# Designing a nanobody against an acyl carrier protein, one variant at a time

The target is an acyl carrier protein from Actinomycetes, a member of a family of small proteins that carry growing acyl chains during biosynthesis. The binder is a nanobody, a single antibody domain that usually grips its target with three loops, CDR1, CDR2 and CDR3. Both chains are numbered sequentially from their first residue.

Target sequence: MWDAQFEDILRGFLPFIEPDEELGADASLRDLGLDSLGTVELLALLEGTYGVRFVDDALTMETFATPATLWKTLTQMT

Starting nanobody: QVQLQESGGGLVQAGGSLRLSCAASGSVTSRNRMGWYRQAPGKQREFVAISTRSVNYEAGSVKGRFTISRDNAKNTVYLQMNSLEPEDTAVYYCNVLARGGRYWGQGTQVTVSA

Predicted structure:
Amino acid sequence: MWDAQFEDILRGFLPFIEPDEELGADASLRDLGLDSLGTVELLALLEGTYGVRFVDDALTMETFATPATLWKTLTQMT
Amino acid sequence: QVQLQESGGGLVQAGGSLRLSCAASGSVTSRNRMGWYRQAPGKQREFVAISTRSVNYEAGSVKGRFTISRDNAKNTVYLQMNSLEPEDTAVYYCNVLARGGRYWGQGTQVTVSA
Repeated sequence: MWDAQFEDILRGFLPFIEPDEELGADASLRDLGLDSLGTVELLALLEGTYGVRFVDDALTMETFATPATLWKTLTQMT
Repeated sequence: QVQLQESGGGLVQAGGSLRLSCAASGSVTSRNRMGWYRQAPGKQREFVAISTRSVNYEAGSVKGRFTISRDNAKNTVYLQMNSLEPEDTAVYYCNVLARGGRYWGQGTQVTVSA
């Protein structure tokens, strides 16, 4: 679904996921430990890594709800 | 549990350089993101730089002057600060996001004089 770099970056902000645990497309990022400060950091890192800018209508609670919604929004910006 | 120890701060003239270090002990691995924040007197804590397993990022305000790097064998993150300016004066805090949550170091003072 998403590329390996995206998953590697995202896992760094999910302290509650086990190293060998599969990152499910519909998993709650909040339940896996993404906090509000981590969300800001993750946004900045993704923008820099993928050369994109998240505009206001892409910065919703739904965007950062799951890996799938975040990846979808990210790819829509490219 | 995680402990963080910053070092490398000090007084430097504008245009100078400093290298900060932050050693992590406890339950920290190369998968845990580590980062630097700073807080100037009377201001809110400001994001500076972050290192993940595969990529690093420096905030726009310091990009090109500051570089974060990481030695995973030592669980240590570094912040190379070049072309320092008086507005870089702040307490610099190391931060890690690990199983027990978000951990902060005690901070190291950086003072840049004109």

Every structure and every verdict below is a plausible estimate from a structure prediction model, not a measurement.

The starting design sits over a greasy patch ringed by acidic residues. In CDR1, R31 rests on target P19, while R33 lies against F13 and pairs its charge with E41. In CDR2, I50, T52, V55 and Y57 cover F13, I9, A44 and L45, and R53 and S54 hold D8. In CDR3, L97 covers F13 and P15, R99 pairs with E18, and R102 reaches D35 and E41. Framework residues Y37 and W104 settle on L37.

Each variant below is built on the best design so far, the incumbent, and is judged against it.

## Y57N and R99A

Y57, in CDR2, lies across target A44, L45 and G48. R99, in CDR3, forms a salt bridge with E18. This variant shortens both side chains, to N and A. Together the mutations are predicted to be harmful, and the starting design remains the incumbent. The model cannot place either new residue reliably. A likely contributor is the charge lost opposite E18, since A cannot form a salt bridge.

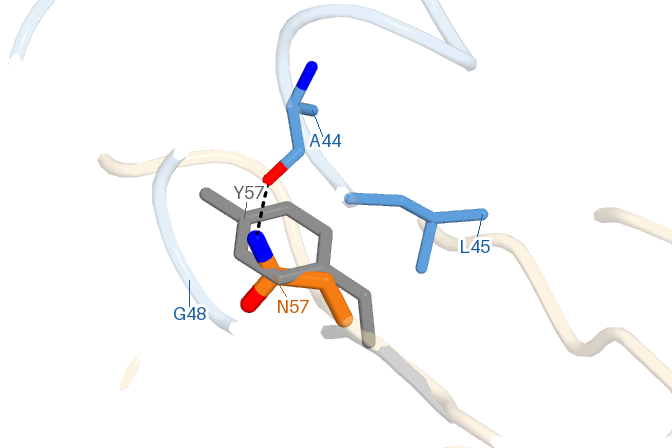
Y57N near target A44, L45 and G48, with the old side chain gray, the new one orange and the target blue. Throughout, dashed lines are the polar contacts of just the one model drawn; the description keeps to bonds found in a majority of the models.

## R31Y, I50D and Y57F

R31 touches P19 from CDR1. In CDR2, I50 sits against F13 and E41, and Y57 covers A44, L45 and G48. The variant puts Y at 31, D at 50 and F at 57. It is predicted to be severely damaging, so the incumbent stays. No new contacts can be read with confidence. I50D is a plausible culprit, because it places a negative charge beside greasy F13 and acidic E41, but the three mutations are not separated.

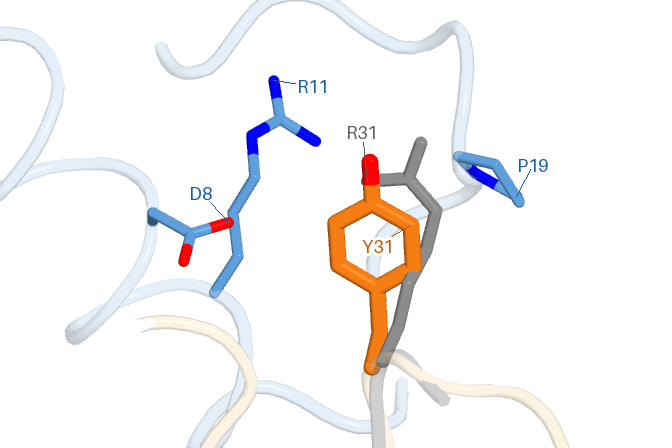
R31Y laid onto the earlier design's pose, near target D8, R11 and P19.

## V55L and R102K

V55, in CDR2, nestles against I9 and L45. R102, in CDR3, forms salt bridges with D35 and E41 and also lies on L37. Both replacements look conservative: L is still greasy, and K is still positive. Even so, the pair is predicted to be strongly harmful, and the incumbent is unchanged. The new side chains have no dependable placement, so the contacts do not explain the loss or say which mutation matters more.

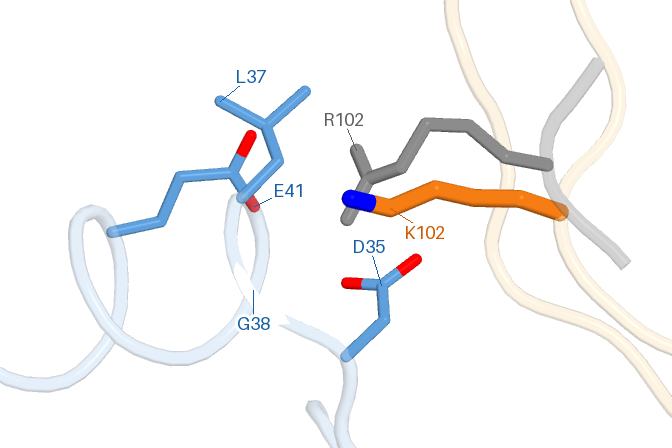
R102K near target D35, L37, G38 and E41.

## R31G and R102Y

Here R31 gives up its side chain and its contact with P19, while R102, partner of D35 and E41, becomes the aromatic Y. The variant is predicted to be tolerated, ranking about level with the incumbent, which is kept. Y102 still covers L37, and its side chain hydrogen-bonds to E41 and to the backbone of G38. Those contacts may make up for the lost salt bridges. G31 only grazes R11 and G12.

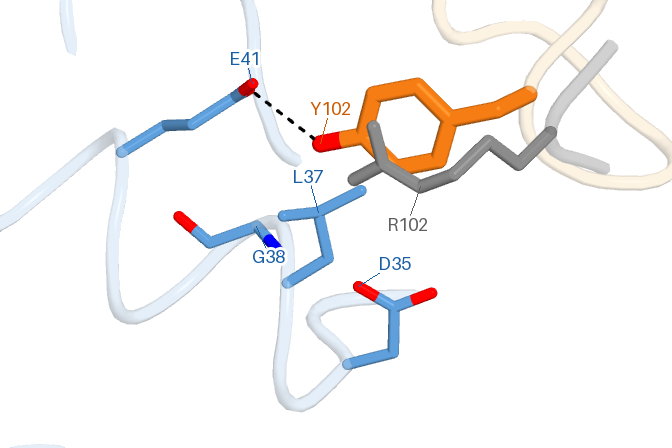
R102Y near target D35, L37, G38 and E41.

## S54D and L97Y

S54, in CDR2, hydrogen-bonds to D8 through both its backbone and its side chain. L97, in CDR3, covers F13 and P15. The variant brings in D at 54 and Y at 97. Its predicted effect is heavily damaging, and the incumbent holds. Neither new residue is placed with confidence. D54 would set a negative charge close to D8, and repulsion there is a reasonable suspicion, though L97Y may share the blame.

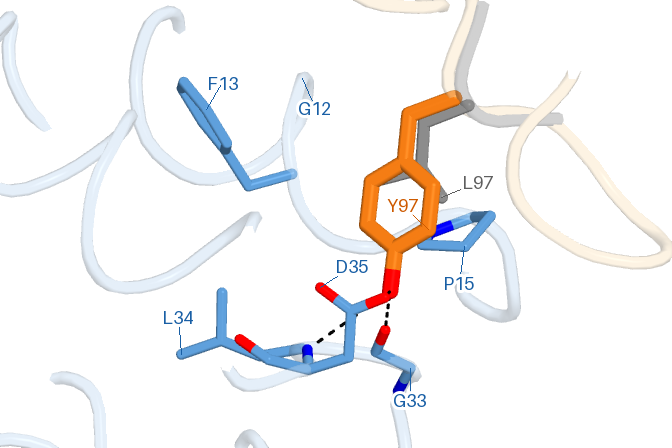
L97Y near target G12, F13, P15, G33, L34 and D35.

## S54H and A98W

The same S54 now becomes H, and A98, a small CDR3 residue only just in reach of P15, becomes W. This variant is predicted to be harmful, and nothing is carried forward. The model is unsure where either side chain goes. Both mutations swap a small residue for a much larger one, so crowding is a possible cause.

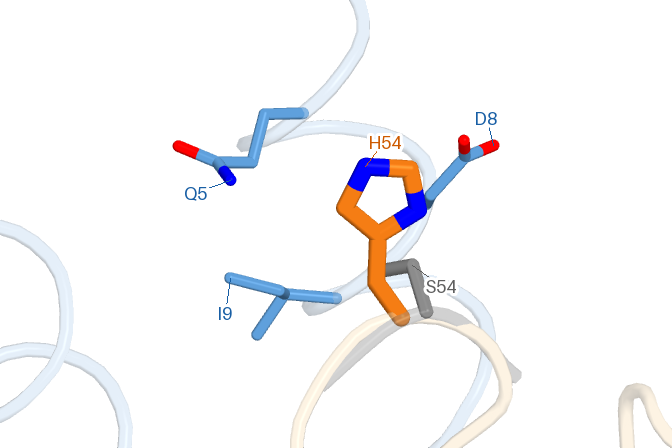
S54H near target Q5, D8 and I9.

## T29N and I50L

T29, in CDR1, has no steady contact with the target, while I50 lies on F13 and E41. The mutations bring in N at 29 and L at 50. Together they are predicted to be helpful, and this variant becomes the new incumbent. L50 keeps F13 and E41 and adds L45, a greasy contact that may account for part of the gain. N29 merely brushes P19. Elsewhere, R31 now pairs with D8, and the backbone of R33 bonds to that of G12.

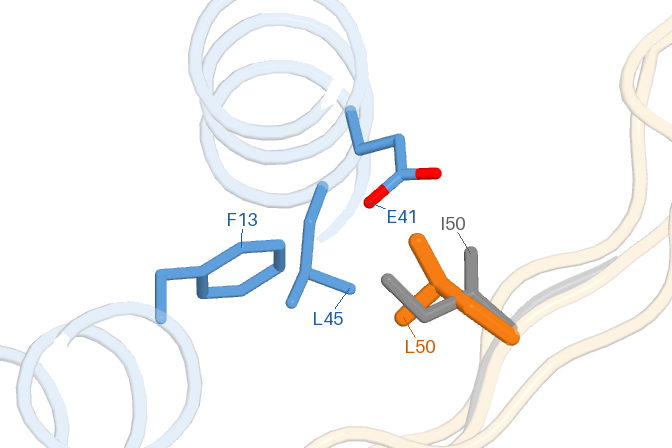
I50L near target F13, E41 and L45.

## R53Y and N95D

R53, in CDR2, forms a salt bridge with D8. N95, in CDR3, has no steady partner. The variant replaces them with Y and D. It is predicted to be advantageous, and it takes over as incumbent. The contacts do not explain why: Y53 just grazes D8, and D95 sits near E41, which has the same charge. What they do suggest is that the salt bridge from position 53 is dispensable.

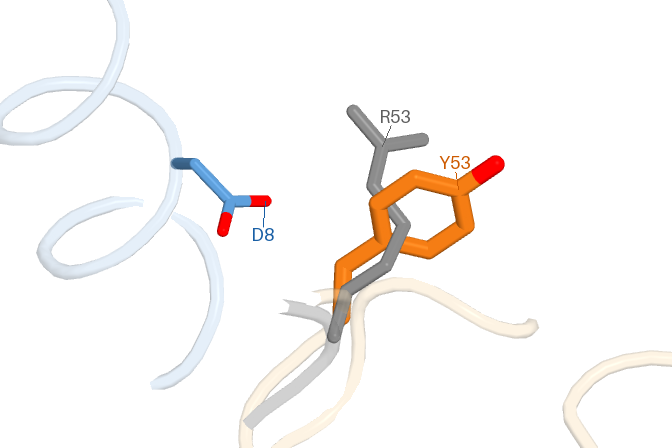
R53Y near target D8.

## R31W, L50H and R102I

R31 now makes only light contact with D8, R11 and G12. L50 covers F13, E41 and L45, and R102 holds D35 and E41 while lying on L37. They become W, H and I. The variant is predicted to be severely harmful, leaving the incumbent in place. No new contact is trustworthy. I102 cannot pair with the acids, a likely part of the problem, but the other two mutations may contribute.

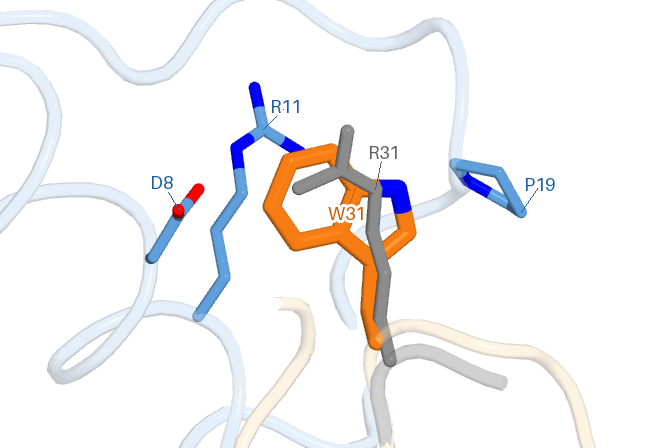
R31W near target D8, R11 and P19.

## R33Q and A98K

R33 bonds to G12 through its backbone, rests on G12 and F13, and forms a salt bridge with E41. A98 lightly touches P15 and F16. The mutations are to Q and K. Their combined effect is predicted to be heavily damaging, and the incumbent survives. This time the contacts are legible: Q33 still reaches F13 and hydrogen-bonds to E41, but the backbone bond to G12 is gone, and neutral Q cannot replace the salt bridge. That loss probably matters, though A98K could add to it.

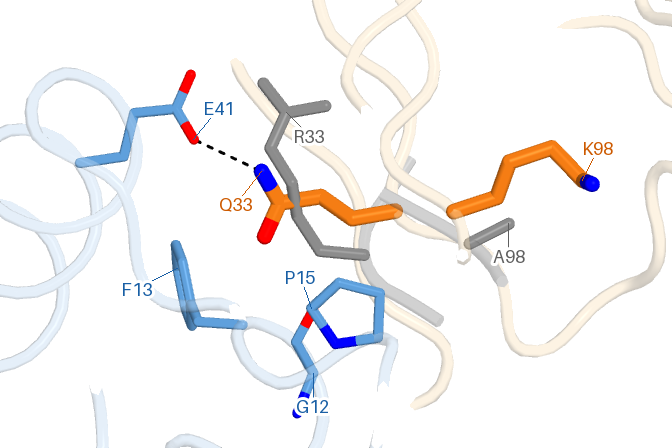
R33Q and A98K near target G12, F13, P15 and E41.

## N29D, R99G and R102S

N29 brushes P19, R99 pairs with E18, and R102 pairs with D35 and E41. The variant changes them to D, G and S. It is predicted to be strongly damaging, so the incumbent stands. The model settles on no clear arrangement for the new residues. Two positive charges facing acidic residues disappear at once, which is the likeliest reason, although their separate shares are unknown.

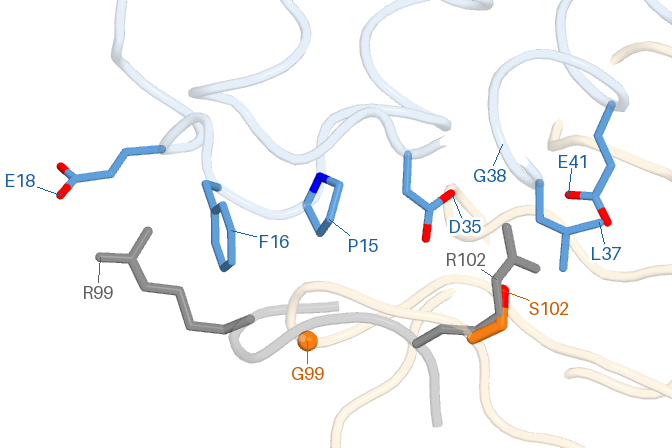
R102S and R99G near target P15, F16, E18, D35, L37, G38 and E41.

## N29H and R31T

Two CDR1 residues with light contacts change here: N29, beside P19, becomes H, and R31, near D8, R11 and G12, becomes T. The variant is predicted to be harmless, about equal to the incumbent, which is retained. H29 settles more firmly on P19, while T31 lightly touches R11, G12 and P19. With so little contact at stake, a small effect makes sense.

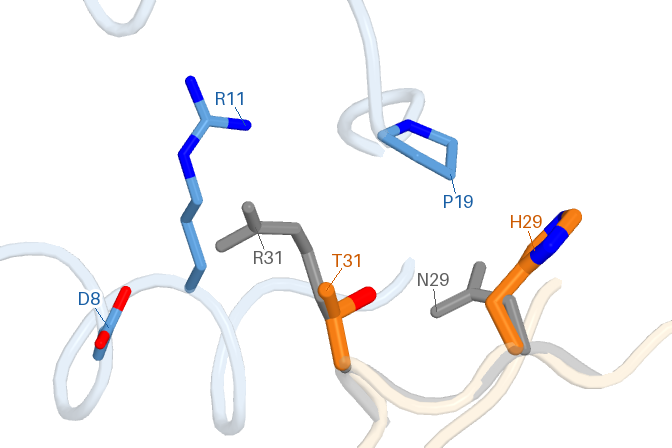
R31T and N29H near target D8, R11 and P19.

## L97R and A98Y

L97 lies on F13, and its neighbor A98 skims P15 and F16. The variant installs a charged R and a bulky Y. It is predicted to be severely damaging, and the incumbent remains. Neither side chain has a believable position. R97 would bring a charge to a spot where a greasy residue meets F13, a probable mismatch, but A98Y cannot be ruled out.

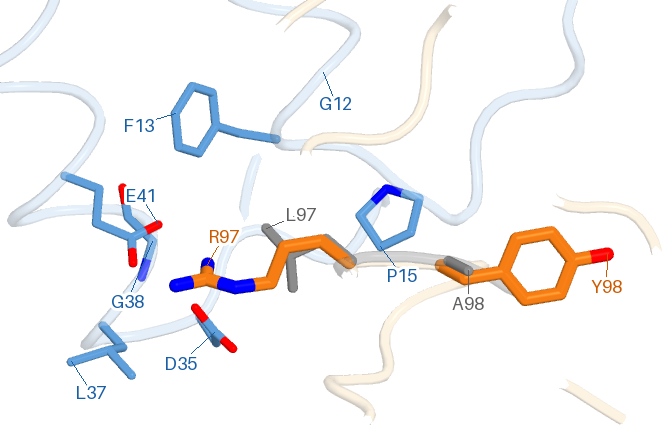
L97R and A98Y laid onto the earlier design's pose, near target G12, F13, P15, D35, L37, G38 and E41.

## R33K and Y53R

R33, with its salt bridge to E41, becomes K, and Y53, which grazes D8, returns to the R of the starting design. The variant is predicted to be tolerated, with no real change in rank, and the incumbent is kept. K33 preserves the salt bridge with E41, the contact with F13 and the backbone bond to G12. R53 regains its salt bridge with D8. Keeping the positive charge at 33 plausibly explains the tolerance.

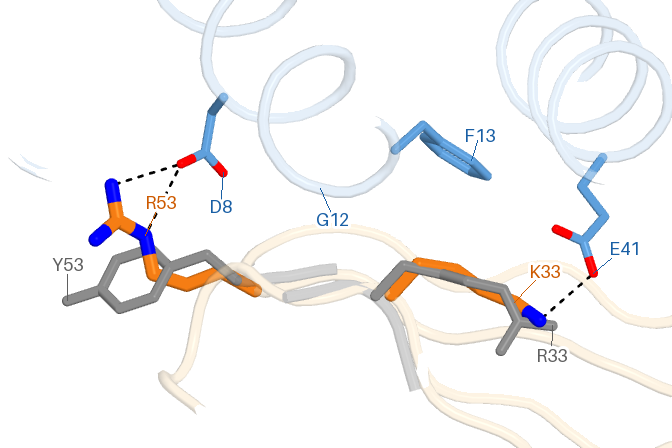
R33K and Y53R near target D8, G12, F13 and E41.

## R33S and S54N

R33 is changed again, this time to S, and S54, lightly touching D8, becomes N. The result is predicted to be strongly harmful, and the incumbent stays. N54 gains a hydrogen bond to D8. S33 keeps its backbone bond to G12 but loses both F13 and the salt bridge with E41. A short, neutral side chain cannot supply that charge, which is the probable reason.

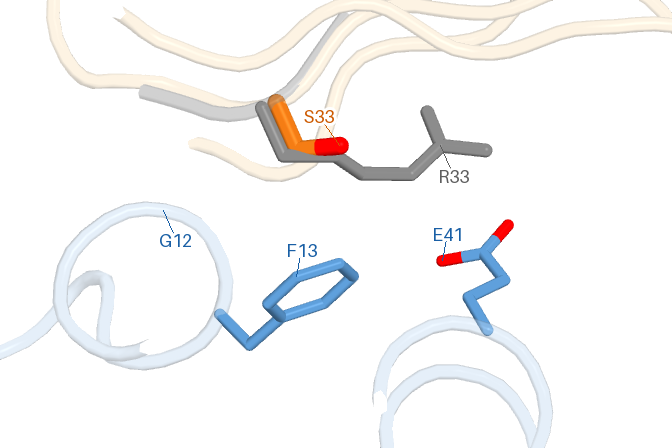
R33S near target G12, F13 and E41.

## N32S, Y53S and Y57R

N32, in CDR1, skims G12 and P15. Y53 grazes D8, and Y57 covers A44 and L45. They become S, S and R. The variant is predicted to be advantageous, and it replaces the incumbent. S53 now hydrogen-bonds to D8, which may help. R57 stays on A44 and L45, and S32 still brushes G12. The three contributions cannot be separated.

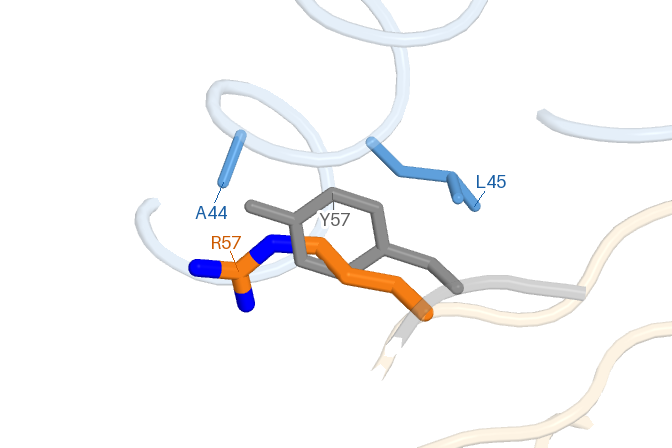
Y57R near target A44 and L45.

## R33L, V55H and G101F

R33 holds E41 and F13, V55 sits on I9 and L45, and G101 skims P15 and F16. The mutations are to L, H and F. Together they are predicted to be severely harmful, and the incumbent is unchanged. No new contact is reliable. L33 cannot form a salt bridge with E41, a likely factor, but the other two mutations cloud the picture.

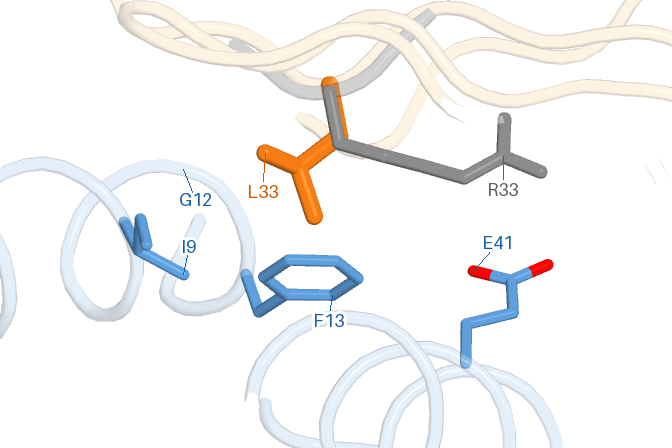
R33L laid onto the earlier design's pose, near target I9, G12, F13 and E41.

## The final design

The best design is the variant that brought in N32S, Y53S and Y57R, on top of the earlier T29N, I50L and N95D. It is predicted to be far better than the starting design.

Final nanobody: QVQLQESGGGLVQAGGSLRLSCAASGSVNSRSRMGWYRQAPGKQREFVALSTSSVNREAGSVKGRFTISRDNAKNTVYLQMNSLEPEDTAVYYCDVLARGGRYWGQGTQVTVSA

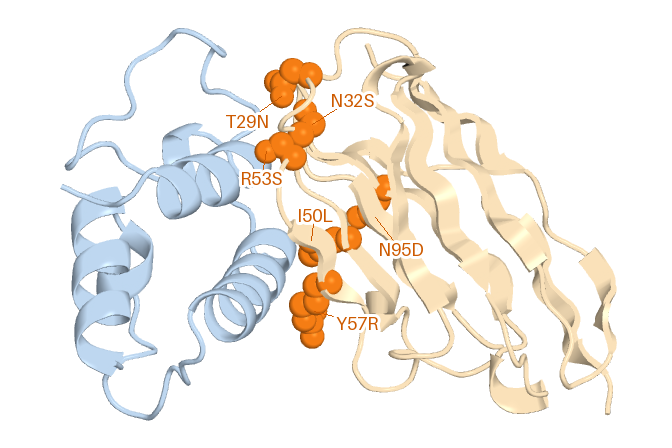
The whole final complex, with the target pale blue, the binder pale orange and the side chains that differ from the start shown as orange spheres.

## What this target wants from a binder

The predictions favor positive charge facing the target's acids. Position 33 is the clearest case: R and K both keep the salt bridge with E41, while every variant with Q, S or L there fares far worse. Position 102 favors R, facing D35 and E41. Y is tolerated, but K, I and S appear only in losing combinations. R99, opposite E18, also looks worth keeping, since A and G both came with losses.

The greasy patch favors a matching surface. L suits position 50, against E41 and L45, and position 97, against F13 and P15, while V suits 55, against I9 and L45. Polar or charged replacements at these positions appear only in losing variants, as do V55L and L97Y. Position 57 accepts Y or R over A44 and L45.

Near D8, S54 is best left alone: D, H and N all came with losses. Position 53 is more forgiving, with R, Y and S all workable. Position 31 accepts G or T, though Y and W appear in losing groups. Small residues look safest at 98 and 101.

Above all, avoid removing the positive charge at 33, adding negative charge beside the target's acids without good reason, and crowding the small CDR3 positions. Most of these mutations were tried in groups, so outside position 33 the lessons are leads to test one at a time.